The target was the sulfur carrier subunit of molybdopterin synthase from Planctomycetota, a small protein involved in making the molybdenum cofactor. Its binding site comprised part of a helix, the strand and loop leading into it, and a second loop nearby.

Target sequence: MKVRVLFFASVADAAGTRSLDAELGNRATVADLRRKLEKDRPRLAGRLGKCAAAVNTVVVSPARALADGDEVAFLPPVSGGAE

The binder was an antibody Fv with heavy (HC) and light (LC) chains, each numbered sequentially. Residues marked HC or LC are the binder's, and all others are the target's.

Starting design: VH: EVKLEESGGGLVQPGGSMKLSCAASGFTFSDFFMDWVRQSPEKGLEWVAEIQTKKNNYAIHYAESVKGRFTVSRDDSKSSVYLQMNSLRAEDTGIYYCSGDTFLYWGQGTLVTVSA VL: QVVLTQSPGIMSASPGEKVTITCSASSSVEYFYWFQQKPGTSPKLWIYSASELASGVPARFRGSGSGTSYSLTISRMEAEDAATYYCQQTGTVPLTFGGGTKLEIK

In silico complex, binder last:
């Protein structure tokens, strides 16, 4: 399956892009996507585990299964700021 | 709070039919694959069927043991998934669970007994 | 289909003992899970993505492995850990479970 990944703020800087498409096996979770992205892009290593993840604009747990065509956003923590 | 509730189980004769329902709440049902899993003392946990989301054209897969006899469906407007079971056999006896978000959420199960 | 073979089928452990349960796959799998089930209850997701603990799972549990060889370890057995544990793969249809390991407290 294929998902679209969105990166925000400092995570986008580390990724070198604001978006990409990722190819995953059947029933990959958000945690599996995170692991793949960190492996494929070493500057992301250790960063995505600190992010909130949203699937199709809904914040989800890392155990959330992904489906073909899902949009996954990694939202870095907001240090000391308001929303 | 996420809640899955199966219903429709009971006693049925071999060759009979039965329809199970699973009502979901507490999450965006339409975003998740839904699964049926059954359990018996002899086989333990056995995956039965999946139904995918609208984005995947509601693609469906079955375990070989039920293919051609069982039909899974979903109604996203009612946050419900269904399992139509036809040509039931004794080996279909078990507790049937619905599960969501790749087995993160499970219902309590409904017992199906296929006996003469 | 991918066959998952759990070992042992049944075991007992004393409180405080280290426990290791294994799961072998007939071919390499990508996505791997462990479930805990106690009598009269539904299975609970225990470990996902091979090594990630589900919410509320005690830190004494650990999942490890890749490819065809996976394990669940309890660093110190507690009475509440007595249950049946199932492994599962989801990377290949049909999805398959292991036969289960019944863990009893001595």
């Amino acid at each position: 399956m294929k998902v679209r990944v969105l990166f925000f703020a400092s995570v986008a800087d580390a990724a070198g892009t604001r978006s990409l498409d990722a190819e995953l096996g059947n029933r990959a979770t958000v945690a599996d996507l995170r692991r793949k992205l960190e492996k494929d892009r070493p500057r992301l290593a250790g960063r995505l585990g600190k992010c909130a993840a949203a699937v199709n604009t809904v914040v989800v747990s890392p155990a959330r299964a992904l489906a073909d065509g899902d949009e996954v956003a990694f939202l870095p923590p907001v240090s000391g700021g308001a929303e | 709070e996420v809640k899955l509730e199966e219903s429709g189980g009971g006693l049925v004769q071999p060759g009979g039919s039965m329809k199970l329902s699973c009502a979901a709440s507490g999450f965006t049902f339409s975003d998740f694959f839904m699964d049926w899993v059954r359990q018996s003392p002899e086989k333990g946990l056995e995956w039965v069927a999946e139904i995918q989301t609208k984005k995947n054209n509601y693609a469906i897969h079955y375990a070989e043991s039920v293919k051609g006899r069982f039909t899974v469906s979903r109604d996203d407007s009612k946050s419900s998934v269904y399992l139509q079971m036809n040509s039931l056999r004794a080996e279909d006896t078990g507790i049937y669970y619905c599960s969501g978000d790749t087995f993160l959420y499970w219902g309590q199960g409904t017992l199906v007994t296929v006996s003469a | 289909q991918v066959v998952l073979t759990q070992s042992p089928g049944i075991m007992s452990a004393s409180p405080g003992e280290k426990v290791t349960i294994t799961c072998s796959a007939s071919s390499s799998v990508e996505y791997f899970y462990w479930f805990q089930q106690k009598p009269g209850t539904s299975p609970k997701l225990w470990i996902y993505s091979a090594s990630e603990l589900a919410s509320g799972v005690p830190a004494r549990f650990r999942g490890s492995g890749s490819g065809t060889s996976y394990s669940l370890t309890i660093s110190r057995m507690e009475a509440e850990d007595a249950a049946t544990y199932y492994c599962q793969q989801t990377g290949t249809v049909p999805l398959t479970f292991g036969g289960g390991t019944k863990l009893e407290i001595k």

Every structure and outcome here was computed, with each mutation's effect inferred from a predicted interface rather than measured.

In the starting model, Arg27 formed salt bridges with HC Asp35 and HC Glu50. The light chain lay along the helix carrying Ala31, Asp32, Arg34 and Arg35, while both chains met the loop around Ala63.

## Trial 1: HC F32M + HC K55M + LC S49E

HC Phe32 rested against Arg64, HC Lys55 brushed Asp68 and Asp70, and LC Ser49 hydrogen-bonded to Asp32 and Arg35. The combination ranked far lower than the start, and no reliable complex emerged. Placing glutamate beside Asp32 may have caused repulsion, but the mutations cannot be judged separately.

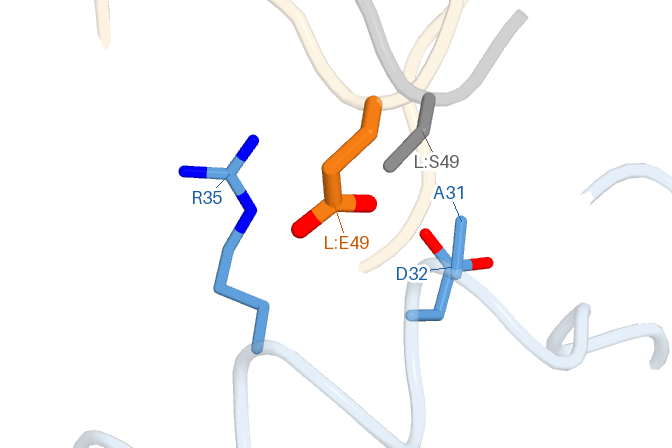
LC S49E near Ala31, Asp32 and Arg35, with the old side chain gray, the new one orange and the target's residues blue. Here and below, any dashes link polar atoms that lie close in one sampled model; the text follows the consensus of the predictions, so the two can differ.

## Trial 2: HC D101H + HC L104E + LC V93A

HC Asp101 hydrogen-bonded to the Ala65 backbone, HC Leu104 had no consistent contact, and LC Val93 grazed Asn26. Predicted affinity was about unchanged, so the starting design stayed. The histidine leaned on Arg64 without the backbone bond, the glutamate skimmed Ala63, and the alanine touched nothing steadily. Gains and losses may have cancelled.

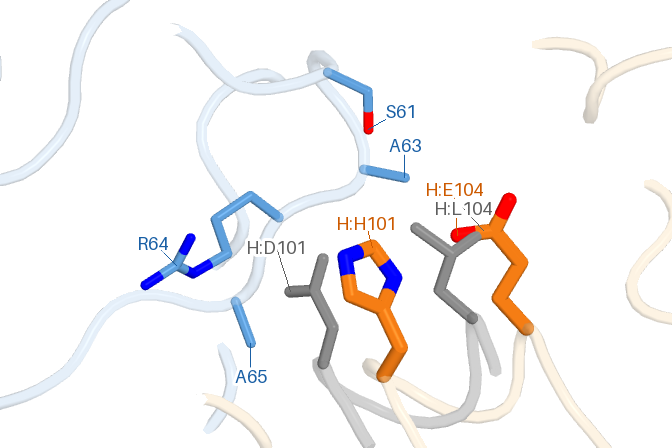
HC D101H + HC L104E near Ala63, Arg64 and Ala65.

## Trial 3: HC T53I + HC N56S + HC D101H

HC Thr53 had no steady partner, HC Asn56 just reached Asp68, and HC Asp101 bonded to the Ala65 backbone. The calculation strongly favored this set, which became the best design so far.

HC His101 lay against Arg64 and Ala65 and this time kept the backbone bond. HC Ile53 grazed Ala67, HC Ser56 made no steady contact, and HC Lys55 gained a salt bridge with Asp70. Histidine's combination of ring packing and hydrogen bonding plausibly helped, but it brought no net gain in trial 2, so the credit belongs to the set.

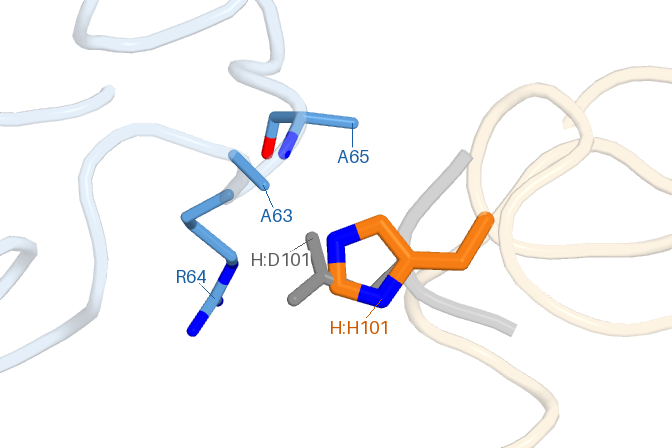
HC D101H near Ala63, Arg64 and Ala65.

## Trial 4: HC H101Y

HC His101, in CDR-H3, touched Arg64 and bonded to the Ala65 backbone. With tyrosine, predicted affinity fell sharply. The new ring still met Arg64 but lost Ala65, and HC Thr102 traded Arg27 for Ala65. Tyrosine's distant hydroxyl probably could not stand in for a histidine ring nitrogen.

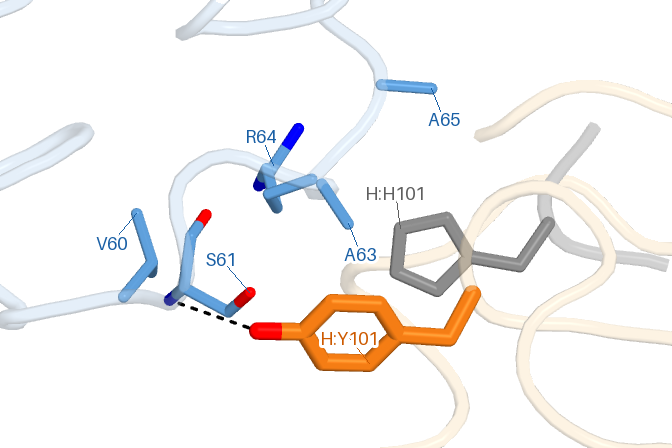
HC H101Y near Ala63, Arg64 and Ala65.

## Trial 5: HC H101N

Asparagine next replaced the same histidine against Arg64 and Ala65. This design ranked lower. It preserved the backbone bond but gave up the packing, roughly the reverse of tyrosine. Together, the two variants suggested that the position benefited from both features.

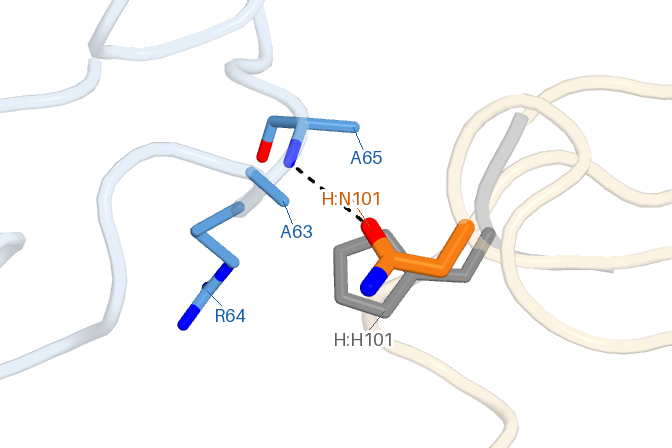
HC H101N near Ala63, Arg64 and Ala65.

## Trial 6: HC T102D

HC Thr102 sat against Arg27. Aspartate was strongly disfavored by the calculation, which found no dependable binding arrangement. An acid beside an arginine can look attractive, but Arg27 already had acidic partners, and burying another charge may have been too costly.

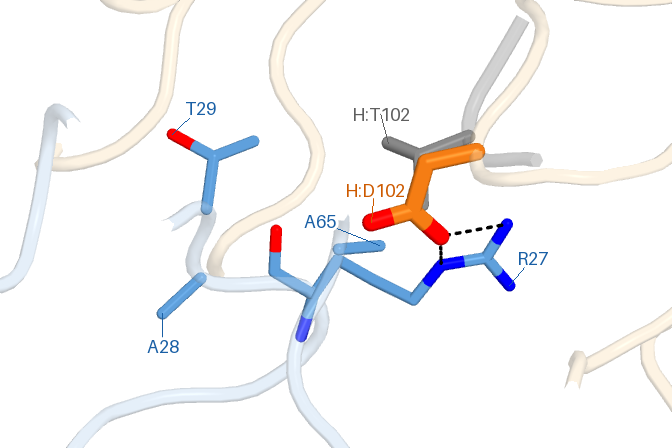
HC T102D near Arg27, Thr29 and Ala65.

## Trial 7: HC F32P

HC Phe32, in CDR-H1, lay against Arg64. Proline was expected to hurt binding. It made no steady contact, and HC His101 lost its hold on Ala65. At this stage, the aromatic ring may have supported the neighboring CDR-H3 as well as touching the target.

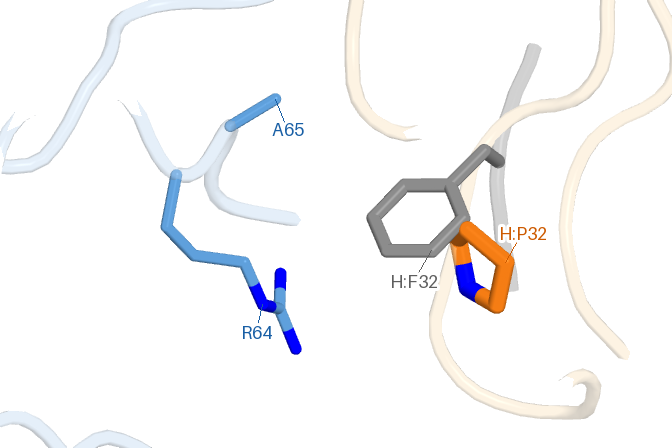
HC F32P near Arg64 and Ala65.

## Trial 8: HC F32D + HC Q52L + HC H101W

HC Phe32 contacted Arg64, HC Gln52 brushed Asn26, and HC His101 engaged Arg64 and Ala65. Predicted affinity dropped. Neither the aspartate nor the leucine held a contact, and the tryptophan only skimmed Ala63 and Arg64. The loss fitted the earlier results at HC 32 and HC 101, though no single mutation could be blamed.

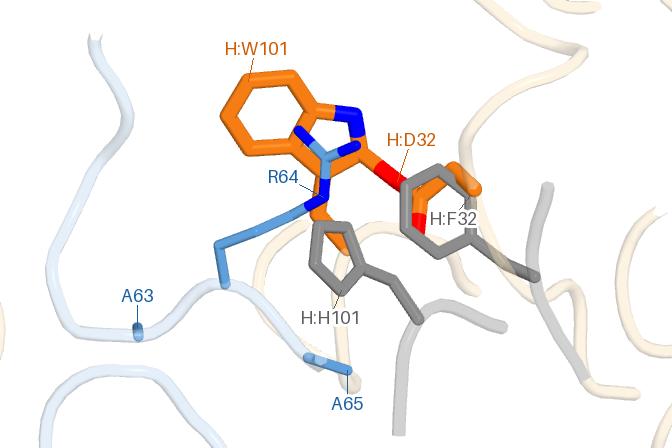
HC H101W + HC F32D near Ala63, Arg64 and Ala65.

## Trial 9: HC D31T + HC F32L + HC I53F

HC Asp31 grazed Arg64, HC Phe32 pressed against it, and HC Ile53 lightly touched Ala67. The variant ranked below the best design so far. HC Thr31 bonded to Arg64 through its own backbone, and HC Phe53 met Arg64 and Ala67. However, HC Leu32 hardly reached Arg64, and HC Lys55 lost its links to Asp68 and Asp70. The new contacts apparently did not repay those losses.

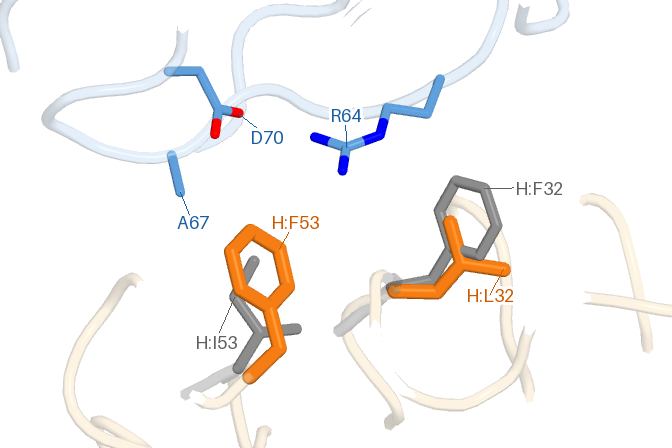
HC I53F + HC F32L near Arg64, Ala67 and Asp70, with the old binder laid onto the new pose.

## Trial 10: LC Y48L

The framework residue LC Tyr48 covered Ala31, Pro62 and Ala63, and by now also bonded to the Ala63 backbone. Predicted affinity rose with leucine, and the mutation was carried forward.

Leucine covered the same nonpolar patch without the hydrogen bond. HC Thr102 gained contact with Thr29, HC Leu104 with Ala63 and HC Phe32 with Ala65, although the salt bridge from HC Lys55 to Asp70 disappeared. A smaller side chain probably let the surfaces settle closer.

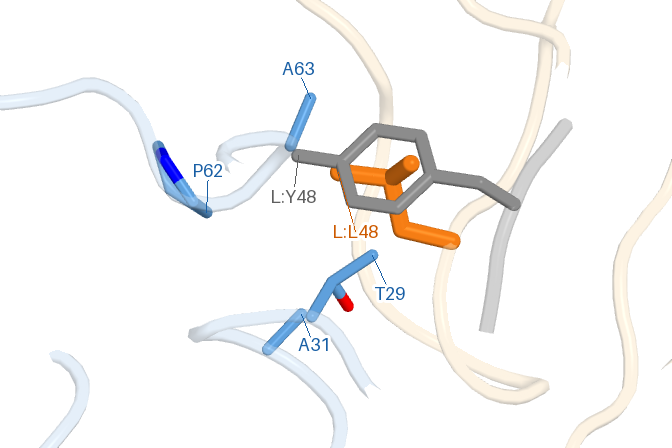
LC Y48L near Thr29, Ala31, Pro62 and Ala63.

## Trial 11: LC T92D

LC Thr92, in CDR-L3, had no lasting contact with the target. The ranking hardly moved, and the mutation was not kept. Aspartate also found no partner, as might be expected outside the interface.

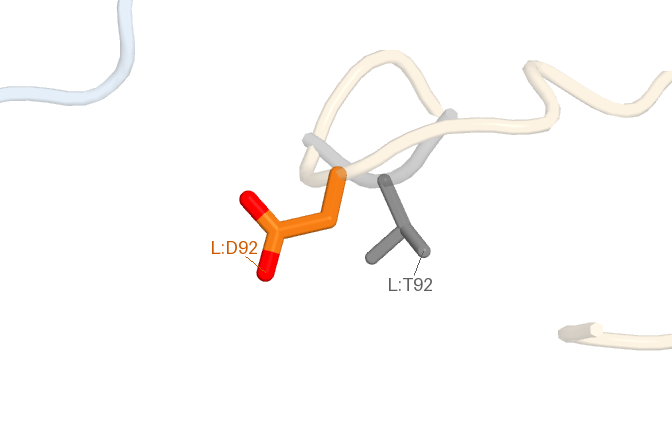
LC T92D, with no target residue close enough to be drawn.

## Trial 12: HC T102P

HC Thr102 now rested on Thr29. Proline was favored by the calculation and joined the best design so far.

Its ring touched both Thr29 and Ala63. Next door, HC His101 switched from Arg64 to Arg27, bonding to both its backbone and its side chain, while HC Phe32 left Arg64 and Ala65. Proline restricts backbone motion, so it may have held CDR-H3 in a shape that directed the histidine toward Arg27.

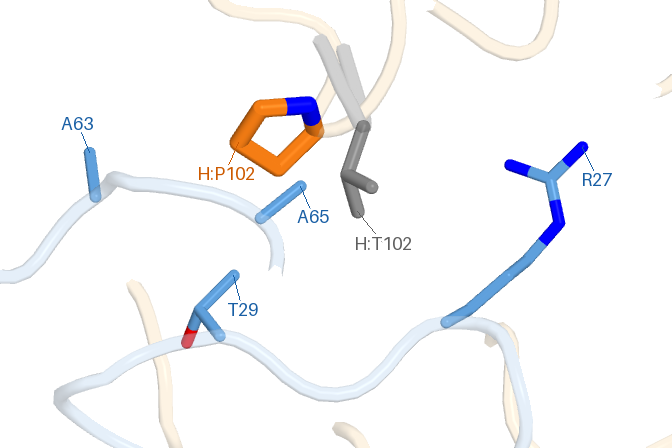
HC T102P near Arg27, Thr29, Ala63 and Ala65.

## Trial 13: LC L48W

LC Leu48 nestled among Thr29, Ala31 and Ala63. Tryptophan ranked far lower. It touched Ala31, Pro62 and Ala63 but not Thr29, while LC Ser49 lost packing against Asp32 and LC Glu52 against Ala31. As with tyrosine, a bulky ring seemed to fit this patch less well than leucine.

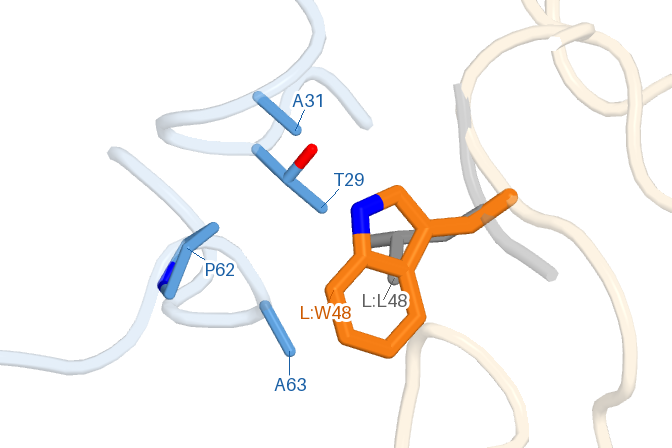
LC L48W near Thr29, Ala31, Pro62 and Ala63.

## Trial 14: LC S49N

LC Ser49, in CDR-L2, hydrogen-bonded to Asp32 and the Ala31 backbone. Asparagine was expected to hurt binding considerably. It kept the Ala31 bond and added contact with Arg35, but lost the bond to Asp32, which LC Tyr33 picked up. The contacts alone did not explain so large a drop, though the spot may be too tight for a longer side chain.

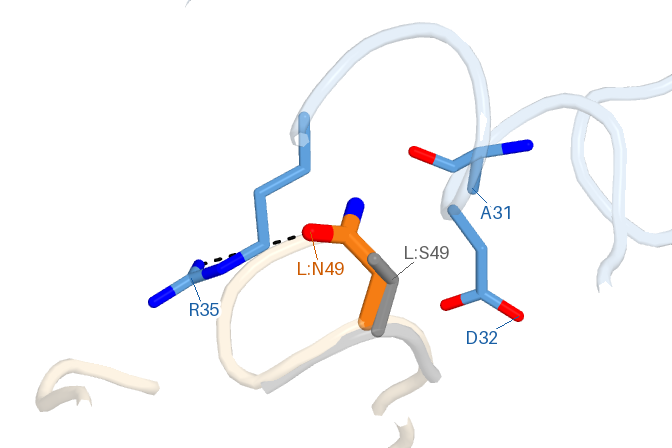
LC S49N near Ala31, Asp32 and Arg35.

## Trial 15: LC S49Y

Tyrosine then replaced the same serine beside Ala31 and Asp32. Predicted affinity fell steeply. The ring touched only Arg35, both of the serine's hydrogen bonds vanished, and HC His101 lost its bond to the Arg27 side chain. This again suggested that only a small residue fitted against the helix.

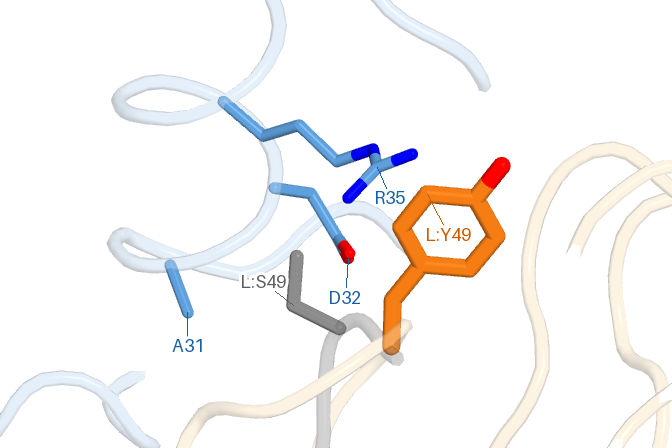
LC S49Y near Ala31, Asp32 and Arg35.

## Trial 16: HC D35E + HC H101M + LC Y31I

HC Asp35 and HC His101 both held Arg27. LC Tyr31 bonded to the Gly25 backbone and lay across Arg27, Ala28 and Asp32. The calculation heavily disfavored the combination and could not place the antibody with confidence. All three mutations altered residues around Arg27, probably disrupting its pocket, but their separate effects are unknown.

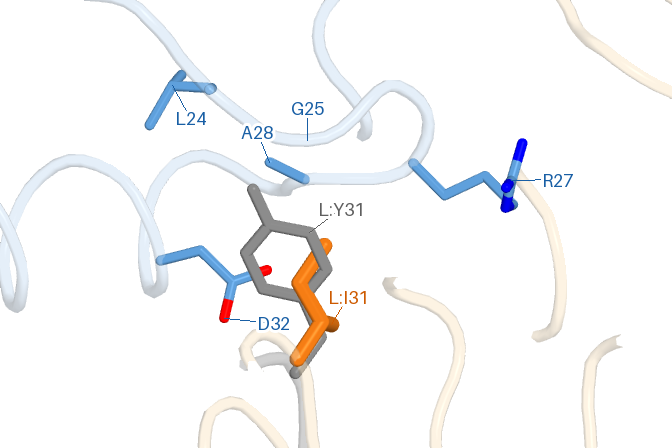
LC Y31I near Gly25, Arg27, Ala28 and Asp32.

## Trial 17: HC F103Y

HC Phe103 only grazed Arg27 by this point. Tyrosine left predicted affinity essentially level and was not adopted. It did add a hydrogen bond to Arg27, which perhaps merely offset the cost of taking a hydroxyl out of water.

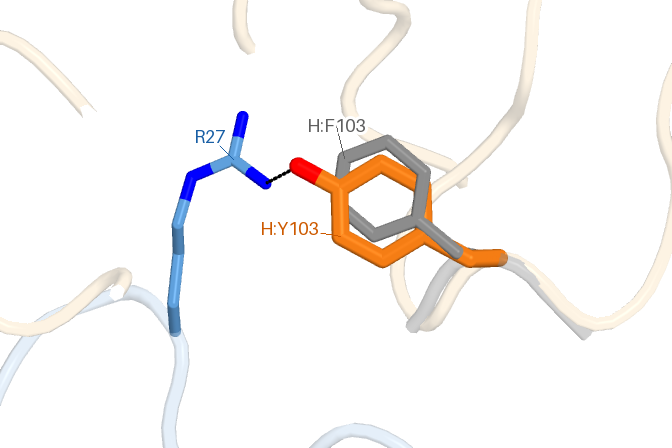
HC F103Y near Arg27.

## Trial 18: LC T90N

LC Thr90 also lay against Arg27. Asparagine ranked about the same and was not retained. It added a hydrogen bond to Arg27, and LC Tyr33 gained bonds to Thr29 and Asp32, while HC Pro102 lost Ala63. Once more, extra hydrogen bonds brought no clear predicted benefit.

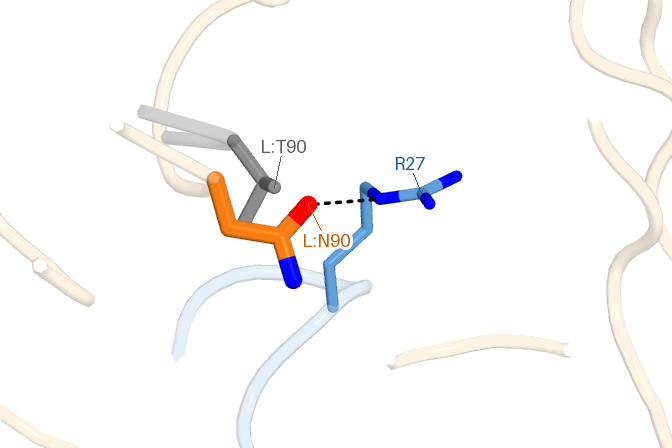
LC T90N near Arg27.

## What the predictions favor for this target

The best design overall came from trial 12. It carried HC T53I + HC N56S + HC D101H + HC T102P + LC Y48L and ranked far above the start, with a confidently predicted interface.

Final design: VH: EVKLEESGGGLVQPGGSMKLSCAASGFTFSDFFMDWVRQSPEKGLEWVAEIQIKKSNYAIHYAESVKGRFTVSRDDSKSSVYLQMNSLRAEDTGIYYCSGHPFLYWGQGTLVTVSA VL: QVVLTQSPGIMSASPGEKVTITCSASSSVEYFYWFQQKPGTSPKLWILSASELASGVPARFRGSGSGTSYSLTISRMEAEDAATYYCQQTGTVPLTFGGGTKLEIK

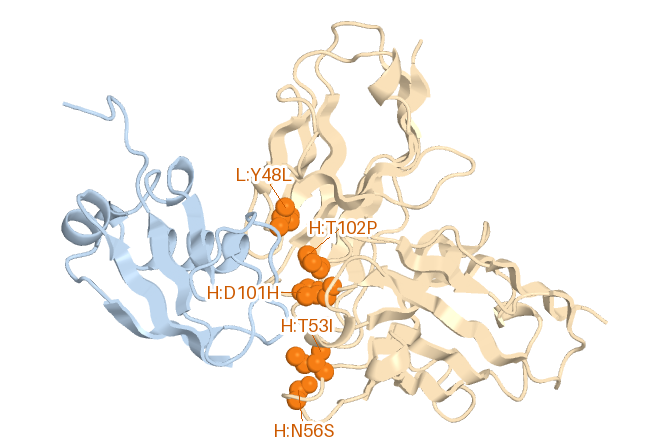
The whole final complex, with the target pale blue, the binder pale orange and the side chains that differ from the start as orange spheres.

The predictions favor a pocket built around Arg27. HC Asp35 and HC Glu50 supplied the negative charge, HC His101 added hydrogen bonds, and HC Phe33, LC Tyr31, LC Thr90 and LC Leu95 formed the walls. Most of these were never varied alone, so their importance rests mainly on the modelled contacts. At HC 101, histidine outranked tyrosine and asparagine when tested before the proline was added.

The patch formed by Thr29, Ala31 and Ala63 was best served by compact nonpolar side chains: leucine at LC 48 and proline at HC 102. Along the helix, the calculation preferred a small hydrogen-bonding serine at LC 49, beside Ala31 and Asp32, while LC Glu52 paired with Arg34.

The predictions argue against bulky aromatics at LC 48, larger residues at LC 49 and an acid at HC 102. Replacing HC Phe32 also ranked lower, though it was tested only while it still touched Arg64. Further hydrogen bonds to the already well-enclosed Arg27 offered no expected gain.